# Mutating a minibinder against an L,D-TPase domain

The target is an L,D-TPase catalytic domain-containing protein from Alphaproteobacteria.

Target sequence: MLLTKLYVTRLPGGLPHEGRLIAGHAIFPCALGRSGVTHDKREGDGATPAGRFRLLYFYLRRACLLNTPWRLTRPQDAWCDDQHSFLYNHALKLPTRLNHEEMWRVDNLYDVVGVMDYNIRPVTRSRGSAIFFHLATSNLDPTAGCVALRHEDMRKLLPRLSHQVCVYVT

Starting binder: MLTLKERFKKMLKNLQKVVENNFEDESDPIFIKAKKILKEDSDDFSPEEYKKTMKKILKLFNQSSPDYSEEDDDFYDWDIDNLD

Folding the sequences together gives this model.
């Protein structure tokens, strides 16, 4: 049975970035933003936004079988975090003079990147950008606002996702 | 509840959507090769035949990667038979 809902909450009694992701009967530890969860996110605040977010598509370093939309990551792929640009919180191609994150990383953390639709339709300047669902370090180190799973847990989860899956952060 | 054949057929159809929706240029050699592989699709396929077709498409995508290596040919590393 394919999952349509994922629930993300802070771990009770844990540090602000320590969370759990509930996927049907499975529960996975996850990393959240260093500042925990917020209902009033701003660019650079280090917090994971609360709300309901559709997983729009995945960037994959290596192609694998998913029921969600996906594409291969290319070395020129980037994501705009330049608050002064009309491209704020949109995908873009390198080279660029705009502030951005590179989607082709030399570490493994962006081998899988799900695009959550936080602040995308419509985009509001200063409310935060690049809120992804991606891979965590083995220690579940804090993110800057993304939701991250360990590689082994992401491998178990990805094939179970429907194309309509939403992430509920509370 | 879906049978195993129905699940693999659905997964292949979803992969077809990925091919159609994620290549911006219909003249792209990878897009053309993927579409050719999918034209051989049939409702008469066994689960194993659907799996083989999916693996061909995934291998084609990975061969297009700038850091592709023949050691990466095992790019399908989870057990799709047990996705319940």
């Amino acid at each position: 049975m394919l999952l349509t809902k994922l629930y993300v909450t802070r771990l009770p009694g844990g540090l602000p970035h320590e969370g759990r992701l509930i996927a049907g009967h499975a529960i996975f530890p996850c990393a959240l933003g260093r500042s925990g969860v917020t209902h009033d996110k701003r660019e650079g605040d280090g917090a994971t936004p609360a709300g309901r977010f559709r997983l729009l598509y995945f960037y994959l370093r290596r192609a694998c079988l998913l029921n969600t939309p996906w594409r291969l990551t290319r070395p020129q792929d980037a994501w705009c975090d330049d608050q002064h640009s009309f491209l704020y919180n949109h995908a873009l191609k390198l080279p660029t003079r705009l502030n951005h994150e590179e989607m082709w990383r030399v570490d493994n953390l962006y081998d899988v990147v799900g695009v959550m639709d936080y602040n995308i339709r419509p985009v509001t300047r200063s409310r935060g950008s690049a809120i992804f669902f991606h891979l965590a370090t083995s220690n579940l180190d804090p993110t800057a606002g993304c939701v991250a799973l360990r590689h082994e847990d992401m491998r178990k989860l990805l094939p179970r996702l429907s194309h309509q899956v939403c992430v509920y952060v509370t | 509840m879906l049978t195993l054949k129905e699940r693999f057929k659905k997964m292949l159809k979803n992969l077809q959507k990925v091919v159609e929706n994620n290549f911006e240029d219909e003249s792209d050699p990878i897009f053309i090769k993927a579409k050719k592989i999918l034209k051989e699709d049939s409702d008469d396929f066994s689960p194993e035949e659907y799996k083989k077709t999916m693996k061909k498409i995934l291998k084609l995508f990975n061969q297009s990667s700038p850091d592709y290596s023949e050691e990466d040919d095992d790019f399908y590393d989870w057990d799709i038979d047990n996705l319940d």

All structures here are computer models, and every effect on binding is predicted from them rather than measured.

## 1. With I to V at position 80, would the binder lose grip on the target?

Yes, its grip is predicted to loosen. The binder's I80 sits in a loop and rests against target L65. Valine, one carbon shorter, only grazes that leucine, and binder L15 loses its contact with L65 too. The extra reach of isoleucine seems to matter, so I80 stays.

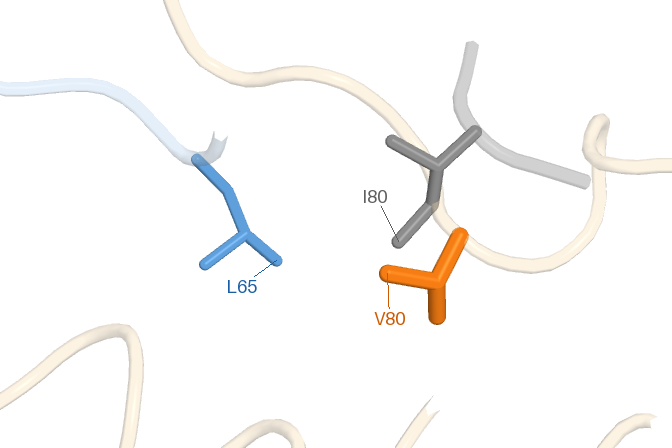
I to V at position 80 beside target L65, with the old side chain in gray, the new one in orange and the target in blue. In every panel, a dashed line is a polar contact in that particular model; the description keeps to bonds found in a majority of the models.

## 2. Would N to D at position 21, Y to F at position 76 and N to I at position 82 make binding weaker or stronger?

Stronger, the prediction says. None of these residues, the first in helix 1 and the others in loops, holds a steady target contact before or after. Elsewhere, binder N14 gains hydrogen bonds to the backbone of target L66 and T68, while binder L15 leaves target L65. The benefit may be indirect, and no single mutation can take the credit. All three are carried forward as the current lead.

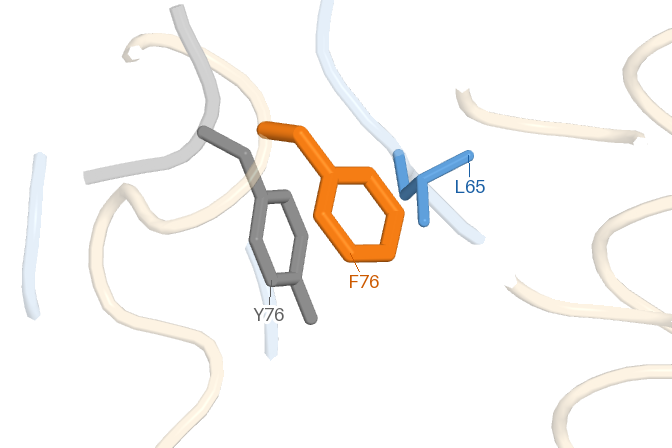
Y to F at position 76, shown with target L65.

## 3. Do L to D at position 15, V to W at position 18 and E to D at position 24 weaken the interaction?

Yes, the predicted interaction is far weaker, and the model cannot place the binder reliably. In the current lead, L15 and V18 of helix 1 lie against target W70, and loop residue E24 forms a salt bridge with target K93. A charge beside W70, a bulky ring and a shorter acid could each do harm, but this step cannot separate them. None is kept.

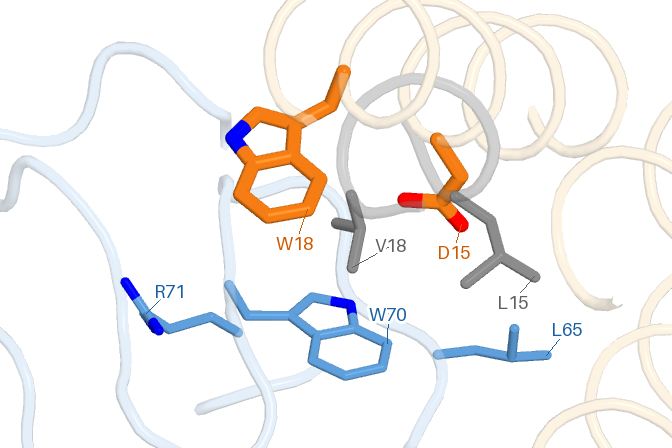
V to W at position 18 and L to D at position 15, overlaid on the earlier design's pose near target L65, W70 and R71.

## 4. Could N to H at position 22 weaken the interaction?

Yes, it likely does in the model. N22, in binder helix 1, hydrogen-bonds to the backbone of target W70 and L72 and leans on R71. Histidine merely brushes L72, perhaps because its ring cannot reproduce the amide's bonding geometry. Binder D74 and F75 find new contacts around target R155, but binder N14 loses its backbone bonds. N22 stays.

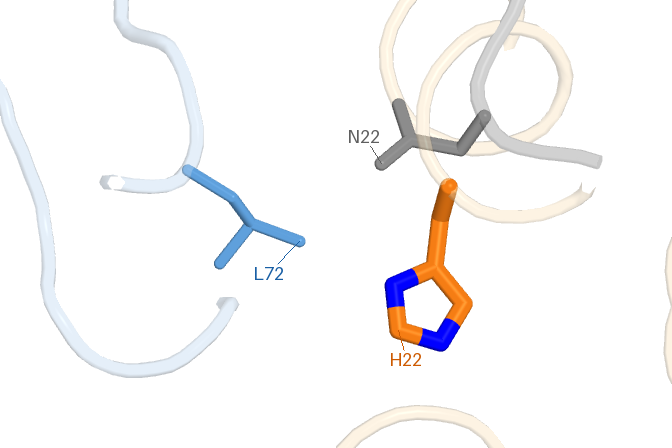
N to H at position 22 near target L72, with the old binder overlaid on the new pose.

## 5. With L to F at position 58, would the binder lose grip?

Yes, a looser grip is expected. In binder helix 3, either side chain touches target A63, C64, L65 and W70. However, binder N14 loses its bonds to the target backbone, and binder N22 loses its bond to W70. The larger ring may nudge neighboring helix 1 out of position, so leucine remains.

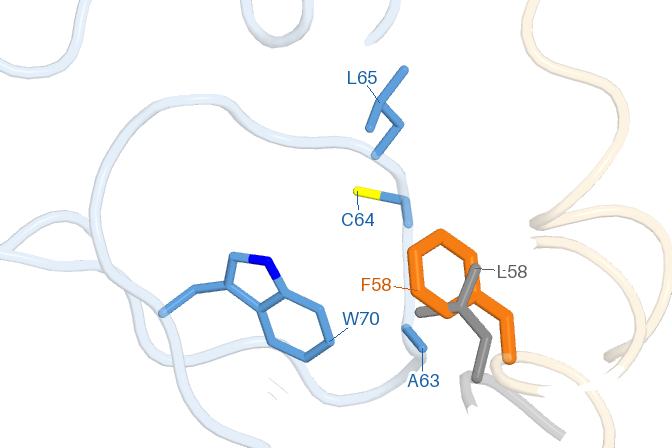
L to F at position 58 among target A63, C64, L65 and W70.

## 6. Would N to E at position 22, M to V at position 54 and D to N at position 67 make binding weaker or stronger?

Much weaker, by prediction, with no trustworthy bound arrangement. In the current lead, N22 bonds to the target backbone, M54 of helix 3 meets target L65, and loop residue D67 pairs with target R61 and R62. The mutations remove a hydrogen-bond donor, shorten a nonpolar side chain and neutralize a charge. Any of these could be responsible, and all are dropped.

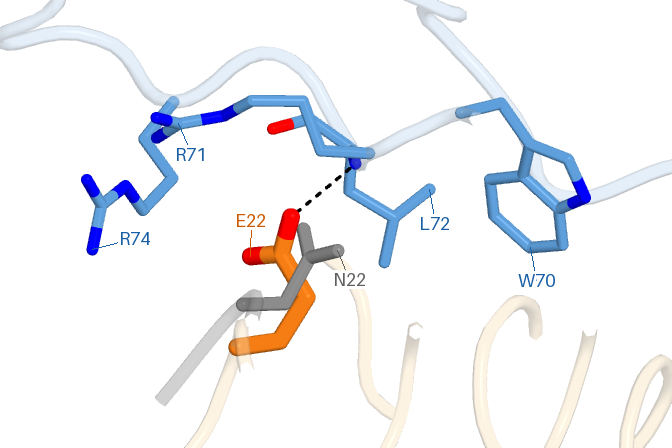
N to E at position 22, shown with target W70, R71, L72 and R74.

## 7. Does D to E at position 67 weaken the interaction?

Yes, it weakens the modelled interaction. Binder D67 forms salt bridges with target R61 and R62, bonds to R62 through its backbone, and rests on W104. Glutamate keeps R61 and W104 but lets go of R62, as does nearby binder S65. The charge is unchanged, which suggests that the shorter acid fits this pair of arginines better. D67 is retained.

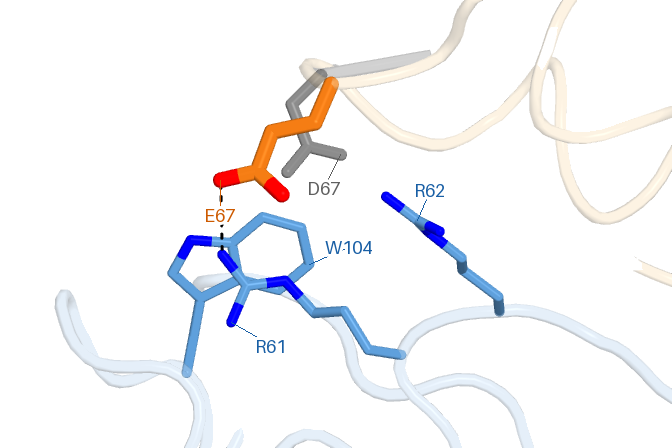
D to E at position 67 beside target R61, R62 and W104.

## 8. Could D to Y at position 72 weaken the interaction?

Yes, weakening is the predicted result. D72, in binder helix 4, lies along target R62 and forms a salt bridge with it. Tyrosine still touches the arginine but has no negative charge to offer, which probably explains the setback. Binder N14 and N22 also lose some bonding to the target backbone. The current lead is unchanged.

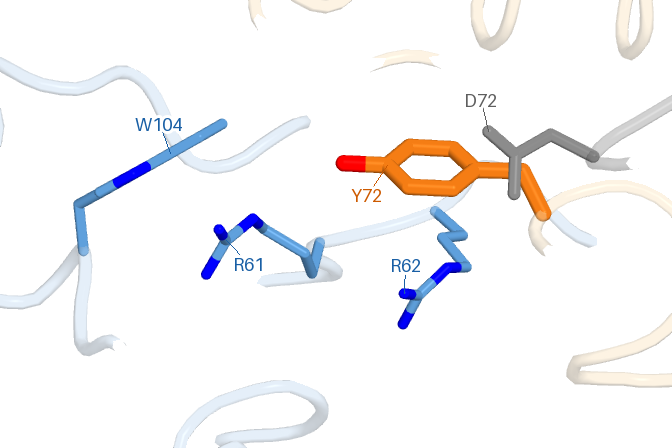
D to Y at position 72, shown with target R61, R62 and W104.

## 9. With N to E at position 14, would the binder lose grip?

Yes, its computed grip loosens. From helix 1, N14 hydrogen-bonds to the backbone of target L66 and T68, whereas glutamate finds no lasting partner. An amide can donate hydrogen bonds and a carboxylate cannot, a plausible reason for the loss. New contacts from binder D77, I80 and D81 do not make up for it, and N14 stays.

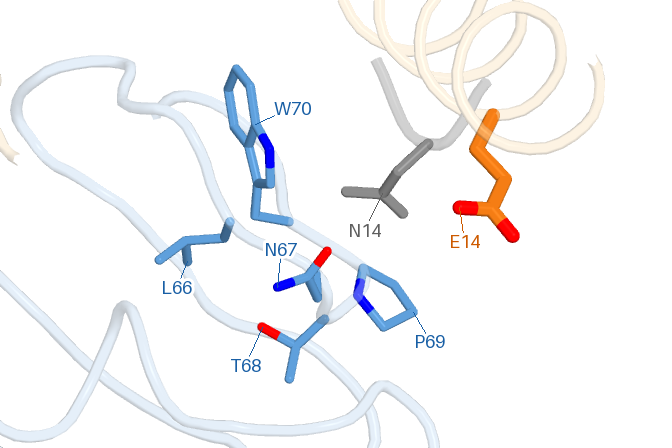
N to E at position 14 along target L66, N67, T68, P69 and W70.

## 10. Would V to Y at position 18 make binding weaker or stronger?

Far weaker, according to the model, which no longer settles on a dependable complex. The binder's compact V18 sits against target W70, where there may be no room for an aromatic ring. That reading also fits step 3, which included tryptophan here. Valine is kept.

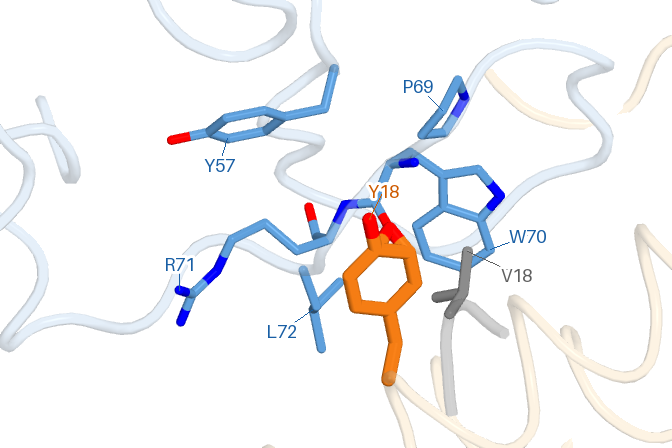
V to Y at position 18 near target Y57, P69, W70, R71 and L72.

## 11. Does F to L at position 61 weaken the interaction?

No, the predicted interaction tightens. F61, in binder helix 3, touches target A63, W70 and L72, and leucine keeps only A63 and L72. Binder N22 also shifts, leaving W70 and R71 to nestle against L72. The smaller side chain may relieve crowding, though the contacts alone do not explain the gain. L61 joins the current lead.

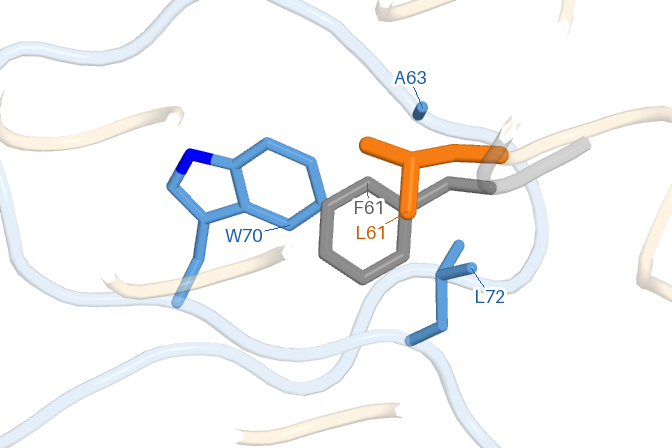
F to L at position 61 beside target A63, W70 and L72.

## 12. Could L to H at position 58, L to F at position 61 and N to T at position 62 weaken the interaction?

Yes, severely in the prediction, and the binder's placement becomes uncertain. All three lie in helix 3. Histidine brings polarity to the largely nonpolar patch L58 covers, phenylalanine undoes step 11, and threonine removes the amide with which N62 bonds to the backbone of target A63. Earlier designs docked with F61, so it is unlikely to be the sole cause. The set is discarded.

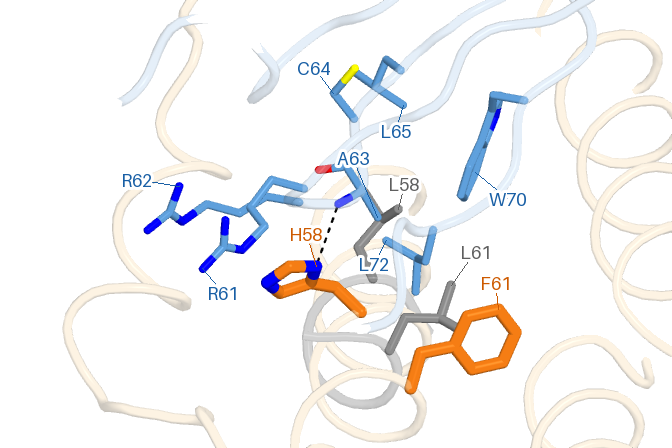
L to H at position 58 and L to F at position 61, shown with target R61 through L65, W70 and L72.

## 13. With M to Q at position 11, would the binder lose grip?

No, its grip is predicted to tighten. M11, in helix 1, makes a nonpolar contact with target L65. Glutamine instead hydrogen-bonds to the backbone of target L66, while binder N14 gives up that role and binder S65 loses a bond to target R62. The longer amide may be better placed to reach L66. Q11 enters the current lead.

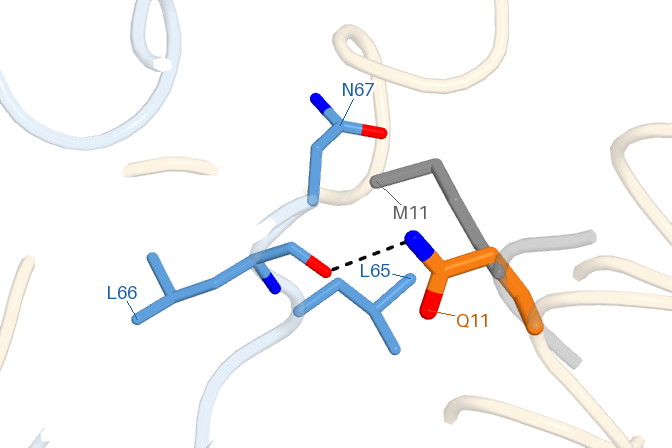
M to Q at position 11 beside target L65, L66 and N67.

## 14. Would S to Q at position 65, W to F at position 78 and I to F at position 80 make binding weaker or stronger?

Probably neither; the predictions are roughly equal. Among these binder loop residues, S65 only skims the target, whereas Q65 hydrogen-bonds to R74 and the backbone of R61 and T73. F78 keeps tryptophan's contacts with target C64, R155 and L158, adding L66 and P159. F80, however, loses hold of target L65. Gains and losses may cancel, and the mutations are not adopted.

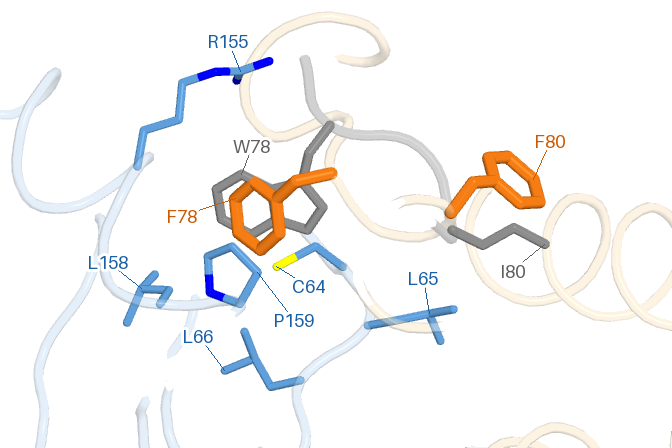
W to F at position 78 and I to F at position 80, shown with target C64, L65, L66, R155, L158 and P159.

## 15. Does S to K at position 69 weaken the interaction?

No, the modelled interaction is essentially unaffected. Binder S69 lies in a loop without a steady target partner, and lysine scarcely reaches target R62. The side chain probably sits too far out for its charge to matter. Serine stays.

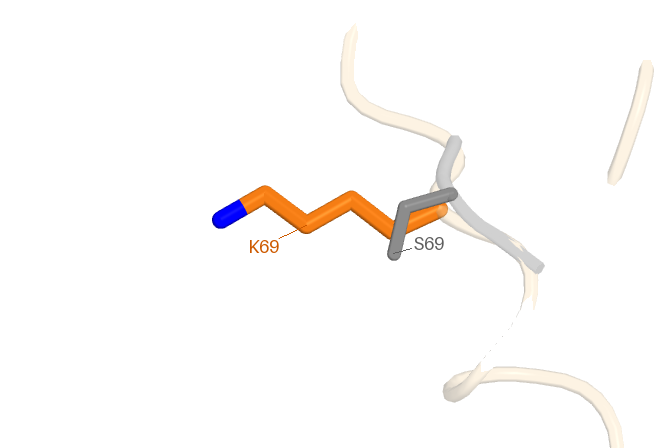
S to K at position 69, with no target residue near enough to draw.

## 16. Could L to F at position 15 weaken the interaction?

Yes, and the predicted loss is large. L15, in binder helix 1, spans target L65 and W70, but phenylalanine touches only L65. Its rigid ring may fit poorly between them, although the lost contact may not explain the whole drop. Leucine is kept.

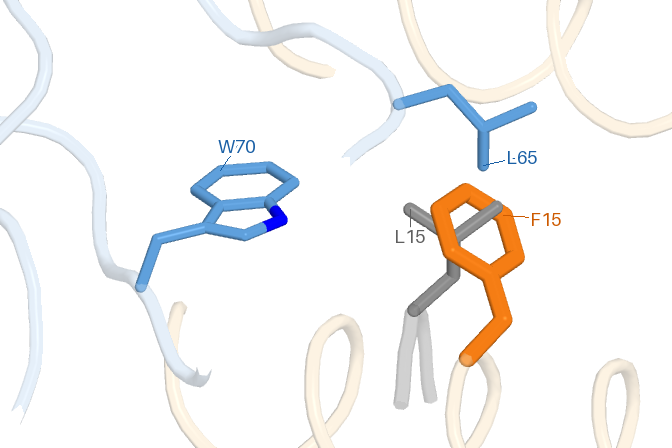
L to F at position 15 beside target L65 and W70.

## Which design comes out best?

It is the current lead from step 13, predicted to bind far better than the start, with a confidently modelled interface. It carries M to Q at position 11, N to D at position 21, F to L at position 61, Y to F at position 76 and N to I at position 82.

Final binder: MLTLKERFKKQLKNLQKVVEDNFEDESDPIFIKAKKILKEDSDDFSPEEYKKTMKKILKLLNQSSPDYSEEDDDFFDWDIDILD

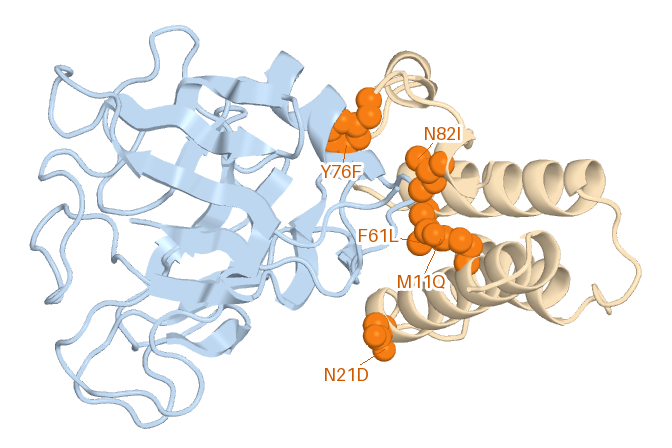
The final complex, with the target in pale blue, the binder in pale orange and the mutated side chains as orange spheres.

## What does this target want from a binder?

The predictions favor nonpolar, aliphatic side chains over the target patch formed by A63, L65 and W70: binder L15, V18, L58, L61 and I80, alongside M54. They also favor amides facing the target backbone, with binder Q11 at L66, N22 at L72 and N62 at A63. Target R61 and R62 are best met by aspartate at binder position 67, with D72 also pairing with R62.

In the final model, binder F76, W78 and I82 extend the nonpolar contact toward target R155, L158 and P159, though their individual worth is untested.

The predictions argue against aromatic rings at binder positions 15, 18, 58 and 61, and against replacing N14 with an acid or N22 with histidine. They also discourage lengthening D67, removing the charge at position 72 and shortening I80.